A binder for this sigma factor from Actinomycetes has to cover a largely helical surface where nonpolar and aromatic side chains lie among arginines. The chemical problem is to shield the oily parts from water while leaving each positive charge either solvated or paired.

The target sequence is: MAGSLQRPSEVRGGDSAAIRDESSRSLTDSDWQTHRAAVYGVAYRILGTVTEAEDVTQEVWLRVATVDISAVRDLRAWLVTLSARTSYN

The starting design, a minibinder of 89 residues, is: QKKRGRKFSLREKKKRLRPIFEKLFEKAPALFLDPDEAAERGLPAAWSNYADDASLAAFVTLLEAVIDAWHDIDEVSDETLEELFKAVQ

Predicted starting complex, target first:
């Protein structure tokens, strides 16, 4: 597949005319369930109590539920970092 | 240095780690905790355009080390904290 890595820059010149605006997406419930434990775990290690870690986990969910994540390359890294930042504050 | 056992309060731990966390959050691609914040800082809205996989992995490793140092701060030497501070520069 080496020569067909979708030379994305080349695809713009095709008859498509770079009309791929359907890539917007939000975090699914499955994505959240996959990473919720990591979000909680980071918050707990910073804050030290179940109640505070649960509050941060809820806050992270609320912040990300409507965000366009189509460009996020590593969802776990992003969510863990957001958990850490939220716990720090 | 005082070796009379653990003396740092949670507040004092936060003060020692605060600049380390702040540098992490300033420099990291994962600080795109939402697109609006990234735009305000003049960073690309698309996460993948800013970080390659190696840079992202290094950031996550460093973030986890800082979280671990926070969790175990009473066992972490001042030298280790200084090393973490340098690593986030």
């Amino acid at each position: 597949m080496a020569g067909s890595l979708q030379r994305p820059s080349e695809v713009r010149g095709g008859d498509s005319a770079a009309i791929r605006d359907e890539s917007s997406r939000s975090l699914t419930d499955s994505d959240w369930q996959t990473h919720r434990a990591a979000v909680y775990g980071v918050a707990y290690r910073i804050l030290g109590t179940v109640t505070e870690a649960e509050d941060v986990t809820q806050e992270v969910w609320l912040r990300v539920a409507t965000v366009d994540i189509s460009a996020v390359r590593d969802l776990r890294a992003w969510l863990v970092t957001l958990s850490a930042r939220t716990s720090y504050n | 240095q005082k070796k009379r056992g653990r003396k740092f309060s949670l507040r004092e731990k936060k003060k020692r780690l605060r600049p380390i966390f702040e540098k992490l959050f300033e420099k990291a691609p994962a600080l795109f905790l939402d697109p609006d914040e990234a735009a305000e800082r003049g960073l690309p809205a698309a996460w993948s355009n800013y970080a390659d996989d190696a840079s992202l992995a290094a950031f996550v490793t460093l973030l986890e080390a800082v979280i671990d140092a926070w969790h175990d701060i009473d066992e972490v030497s001042d030298e280790t904290l200084e090393e973490l501070f340098k690593a986030v520069q």

All structures and binding effects described here come from computational prediction, with none measured in the laboratory.

The first variant changes L to A at position 33, W to N at 47 and H to D at 71, and is predicted to diminish binding. The loop residue W47 rests against target V72 and R73, whereas the smaller asparagine only grazes target A71. A33 loses a faint contact with target W78. On helix 3, D71 adds a salt bridge to target R45, and binder Y50 gains a backbone hydrogen bond to target R73, but these apparently fail to offset the lost packing. The starting sequence remains the working design.

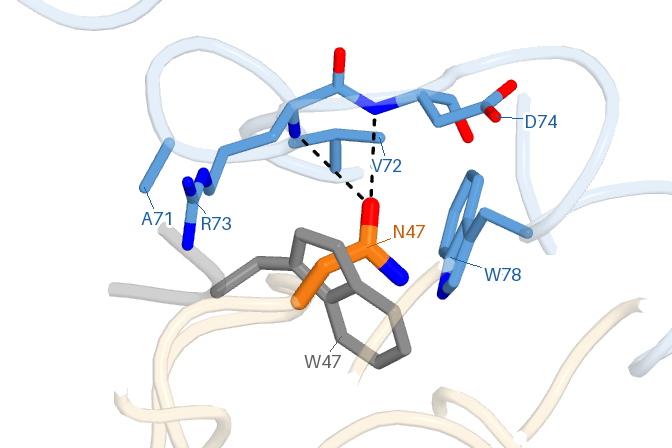
W to N at position 47, with the old side chain gray, the new one orange, and target A71, V72, R73, D74 and W78 blue. Throughout, dashed lines are the polar contacts of just the one model drawn; the text counts only contacts that most of the models share.

Substituting A to F at position 46 and S to Q at 48 leaves predicted binding about the same. These loop positions give up contacts with target A71 and R73 respectively, and the larger side chains find no steady partner. Neither is kept.

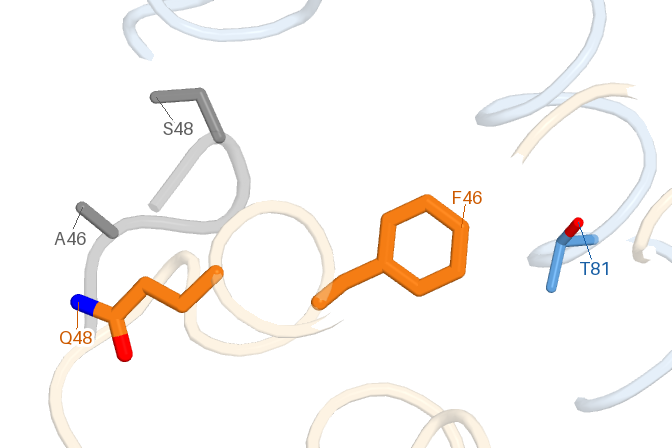
S to Q at position 48 and A to F at 46, with target T81 and the old binder overlaid on the new pose.

R to K at position 18, F to Y at 21 and L to R at 33 are together expected to reduce affinity. On helix 1, R18 lies against target Y88 and hydrogen bonds to it, while lysine does neither; Y21 preserves the packing on that ring. R33 merely brushes target A71, and binder W47 loses target V72. Either loss could contribute, and the variant is dropped.

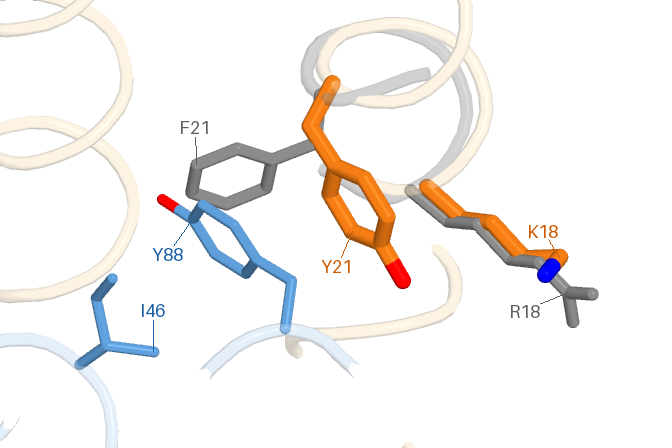
F to Y at position 21 and R to K at 18, with target I46 and Y88.

With E to W at position 22, A to M at 30 and L to M at 63, the binder comes out far behind in the prediction. Originally, E22 hydrogen bonds to target Y88, L63 sits against target T81 and A84, and A30 has no steady partner. The variant cannot be placed reliably on the target, so it is set aside with the cause unresolved.

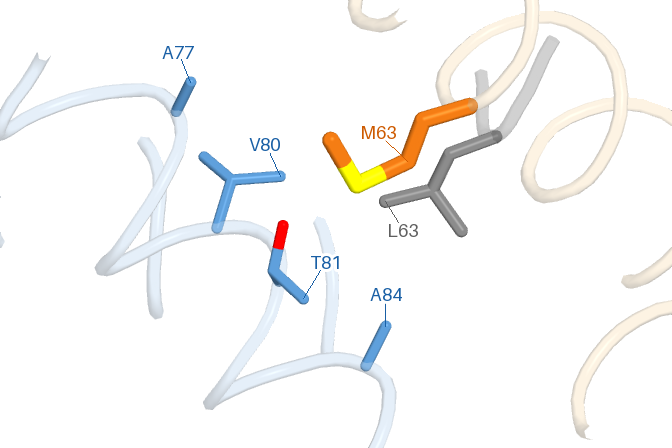
L to M at position 63, with target A77, V80, T81 and A84.

Changing K to P at position 3 and P to D at 29 is predicted to boost binding. Position 3 has no stable target contact in either form. On helix 1, D29 replaces an unengaged proline with a carboxylate that forms a salt bridge to target R85. That pairing is a plausible explanation, although the substitutions are not tested separately. Both enter the working design, even though binder W47 and L56 lose contact with target V72 and D74 respectively.

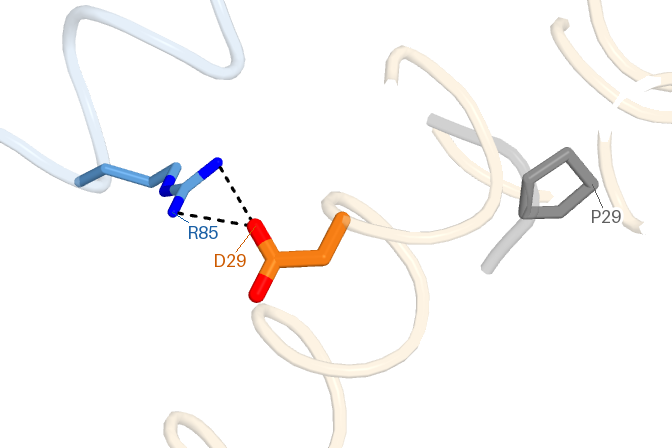
P to D at position 29, with target R85 and the old binder overlaid on the new pose.

Y to R at position 50 with A to G at 51 makes little difference to expected affinity. Position 50 stays at the fringe of the interface, while the backbone hydrogen bond from binder A51 to target R73 fades to a light touch. The binder also shifts, obscuring that bond's value. Neither loop substitution is retained.

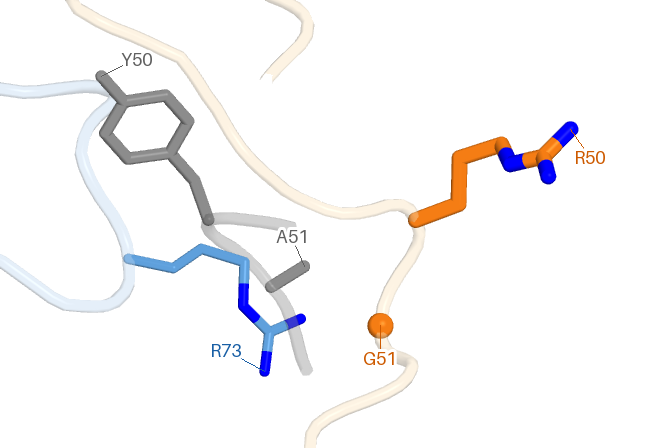
Y to R at position 50 and A to G at 51, with target R73 and the old binder overlaid on the new pose.

The variant carrying A to V at position 28 and F to A at 32 comes out behind in the prediction. V28 fits more closely against target T81, but removing the F32 ring gives up packing across target A77, W78 and T81, and binder F59 loses target T81 too. The modest bulk of valine probably cannot replace that coverage, so the working design stands.

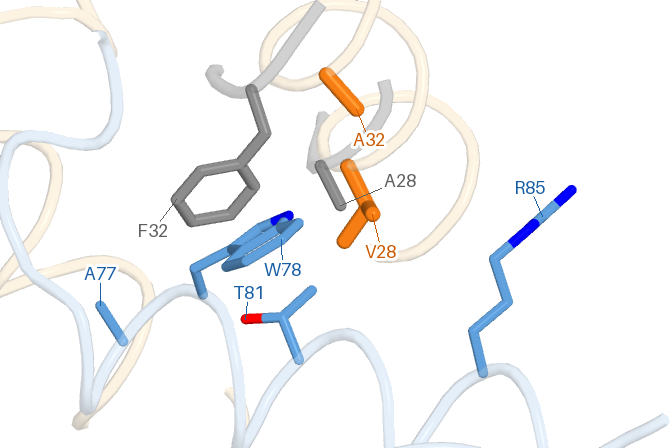
F to A at position 32 and A to V at 28, with target A77, W78, T81 and R85.

L to P at position 33 and V to A at 66 are expected to enhance affinity. Where L33 has no steady contact in the working design, P33 lies against target W78 and makes a backbone hydrogen bond to it. Proline restricts the backbone and may hold this loop in a suitable shape, though a contribution from A66, which has no steady target contact, cannot be excluded. Binder W70 also gains packing against target Y88. Both substitutions are carried forward.

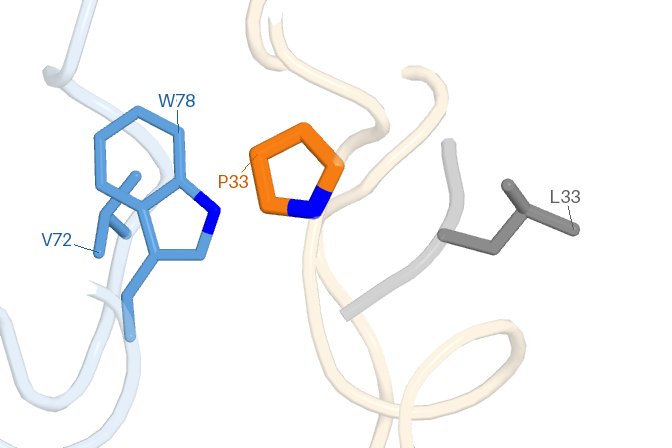
L to P at position 33, with target V72 and W78.

Combining F to Q at position 25, I to Y at 67 and H to Y at 71 is predicted to diminish binding sharply. In the working design, F25 covers target A84, R85 and Y88, I67 nestles among target V42, R45 and I46, and H71 meets target R45. No dependable bound arrangement emerges, and the variant is discarded. Lost aromatic packing at 25 and crowding at 67 are both possible causes.

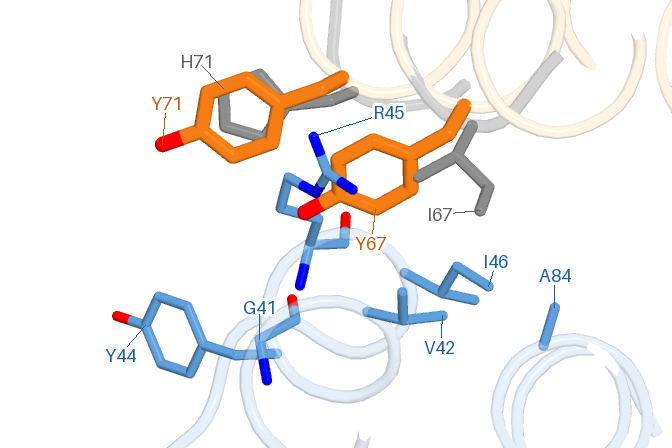
I to Y at position 67 and H to Y at 71, overlaid on the earlier pose, with target V42, Y44, R45 and I46.

R to K at position 18, D to W at 36 and L to N at 63 put the binder far behind in the prediction. Position 18 only skims target Y88 either way. On helix 2, W36 trades a salt bridge with target R63 for packing, while polar N63 on helix 3 loses leucine's close fit against target T81 and A84. Binder P33 and P35 also lose packing, although binder A45 gains some. Giving up both a charge pair and a nonpolar contact probably matters, and nothing is kept.

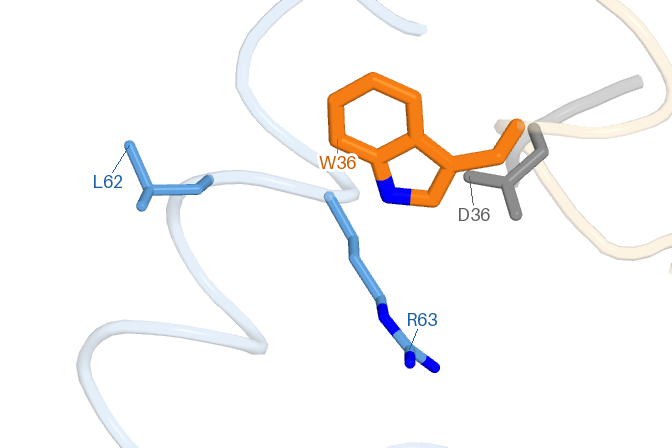
D to W at position 36, with target L62 and R63.

Changing P to K at position 3, D to P at 29 and P to L at 33 is expected to reduce affinity. Restoring these starting residues removes the salt bridge to target R85 and the contacts with target W78. Binder K14 and D36 also lose their polar links to target Y88 and R63. This supports P3, D29 and P33 as a group, and they stay.

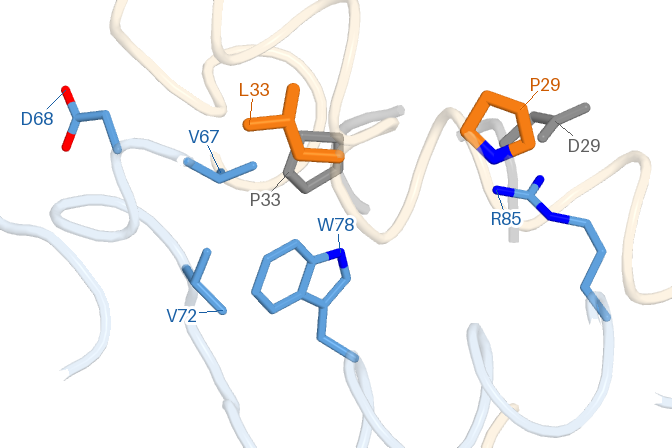
P to L at position 33 and D to P at 29, with target V67, V72, W78 and R85.

For F to A at position 21, F to Y at 25 and A to K at 38, the prediction is greatly diminished binding. A21 scarcely reaches target Y88, which the phenylalanine covers, and K38 loses alanine's contact with target V67. Y25 still meets target R85 and Y88 but exchanges packing on target A84 for a hydrogen bond to its backbone. The nonpolar losses seem to outweigh that bond and a new contact between binder L63 and target V80. The variant is dropped.

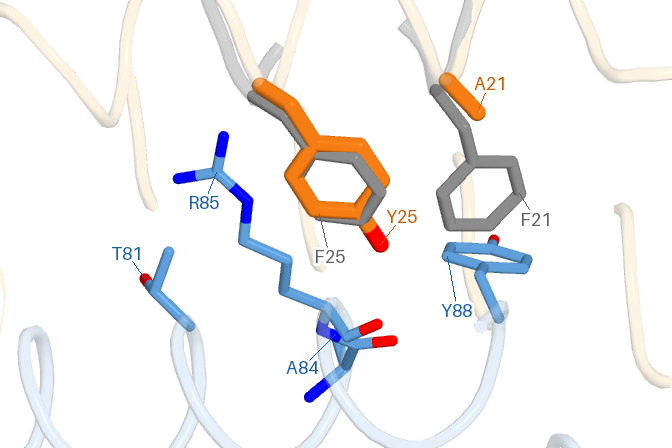
F to Y at position 25 and F to A at 21, with target T81, A84, R85 and Y88.

F to D at position 25, I to M at 67 and W to Y at 70 are expected to reduce affinity severely. Besides altering the F25 and I67 packing sites, this replaces W70, which touches target I46 and Y88 and hydrogen bonds to the backbone of that isoleucine. The variant's placement is too uncertain to assign new contacts, though aspartate is an unlikely stand-in for a broad nonpolar ring. The working design is unchanged.

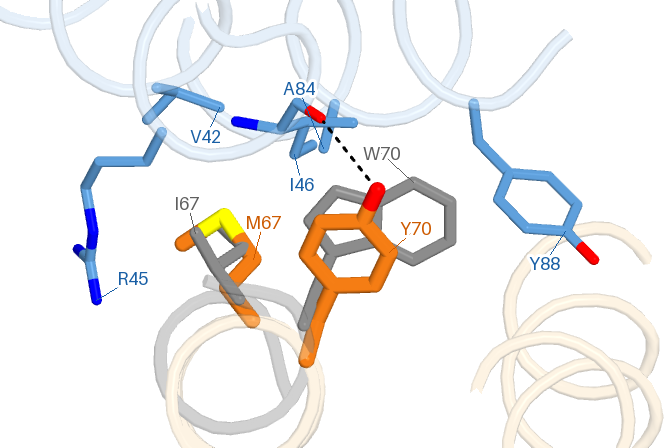
I to M at position 67 and W to Y at 70, with target V42, R45, I46, A84 and Y88.

A variant with F to R at position 59 and I to E at 67 comes out far behind in the prediction. Charges replace the helix 3 side chains that cover target T81 and the patch around target V42 and I46. The cost of burying them may be responsible, even with target R45 nearby, but there is no reliable bound structure to check. Neither is adopted.

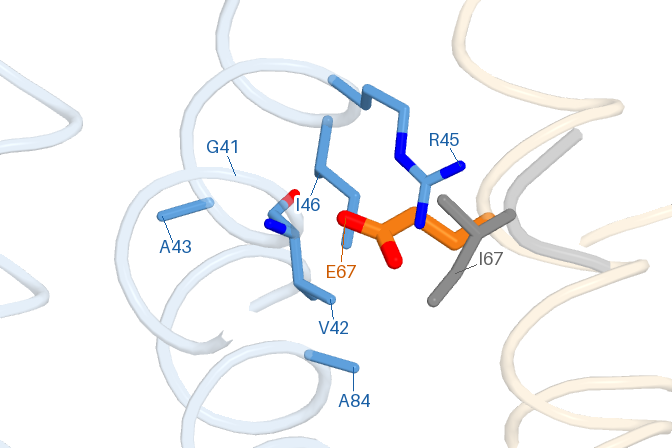
I to E at position 67, overlaid on the earlier pose, with target V42, R45, I46 and A84.

F to L at position 32 and L to I at 56 leave predicted binding essentially level. L32 keeps target T81 but lets go of target A77 and W78, while I56 on helix 3 reaches target D74 as well as R73. The loss and gain may cancel, or both may be minor. The variant is not adopted.

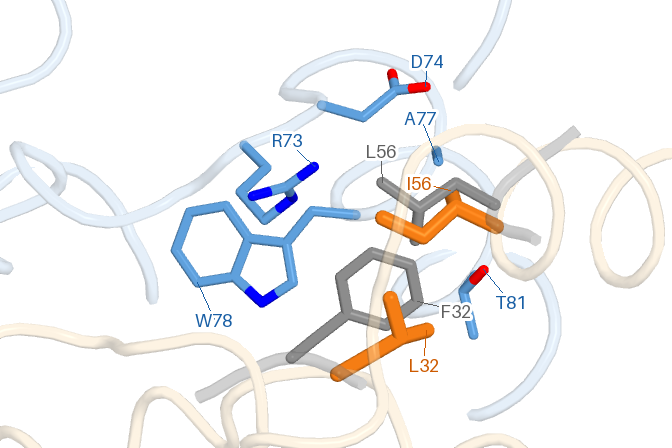
F to L at position 32 and L to I at 56, with target R73, D74, A77, W78 and T81.

With A to L at position 38, Y to P at 50 and L to I at 56, the binder comes out ahead in the prediction. Like alanine, L38 sits against target V67, but it may bury more of that nonpolar side chain. Position 50 has no lasting target contact either way, though proline may stiffen its loop. I56 again adds target D74. The contacts cannot apportion the gain, and all three substitutions join the working design.

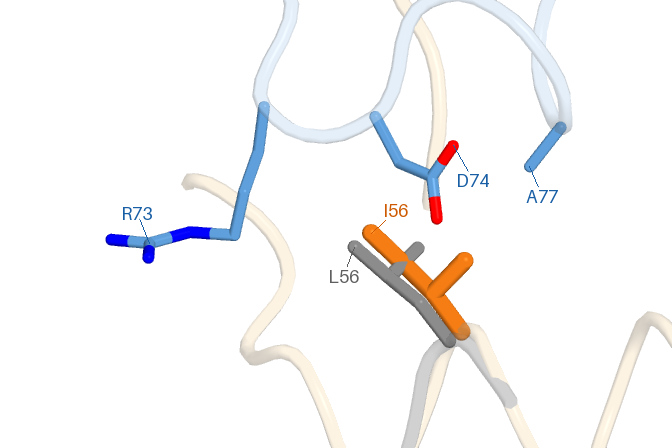
L to I at position 56, with target R73, D74 and A77.

R to P at position 4 and P to V at 35 have no clear effect on expected affinity. Position 4 stays unengaged, and V35 covers target R63, W78 and L82 as proline does, which may explain the tolerance. Binder K14 and P33 lose packing against target Y88 and W78 respectively, without evident cost. Neither substitution is kept.

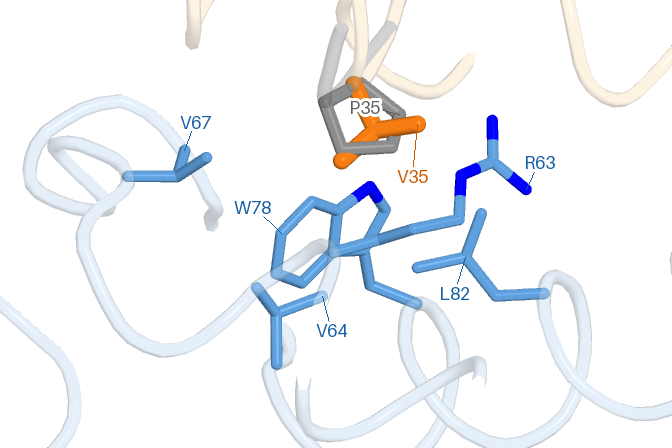
P to V at position 35, with target R63, V64, V67, W78 and L82.

The best design overall carries P3, D29, P33, L38, P50, I56 and A66. It comes out far ahead of the starting design in the prediction, with a confidently modelled interface.

Its sequence is: QKPRGRKFSLREKKKRLRPIFEKLFEKADALFPDPDELAERGLPAAWSNPADDASIAAFVTLLEAAIDAWHDIDEVSDETLEELFKAVQ

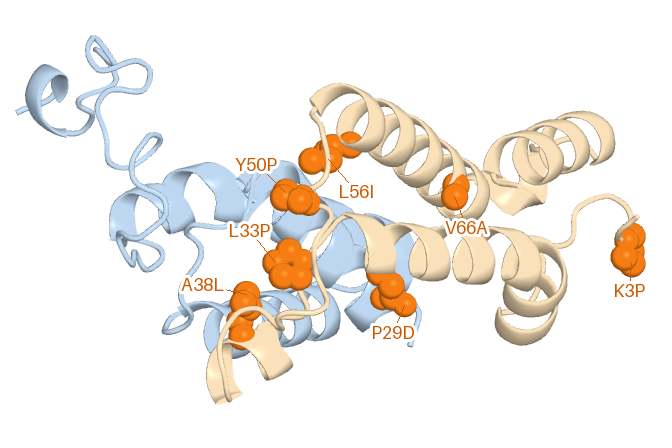
The whole final complex, with the target pale blue, the binder pale orange and the side chains that differ from the start as orange spheres.

The predictions favor a broad nonpolar face. Binder F21 and F25 supply aromatic rings around target Y88, while F59, L63, I67 and W70 cover the surface from target T81 and A84 to V42 and I46. Near target W78, a sizeable hydrophobic side chain at binder position 32 and proline at 33 are favored, and leucine at 38 suits target V67. Binder aspartates at 29, 36, 53 and 68 pair with target R85, R63, R73 and R45 respectively, although only the first two are varied here. Because every variant combines substitutions, these preferences are inferences. The predictions argue against shrinking 21 or 32 to alanine, giving up the acids at 29 and 36, and placing polar or charged side chains at 25, 59, 63 or 67.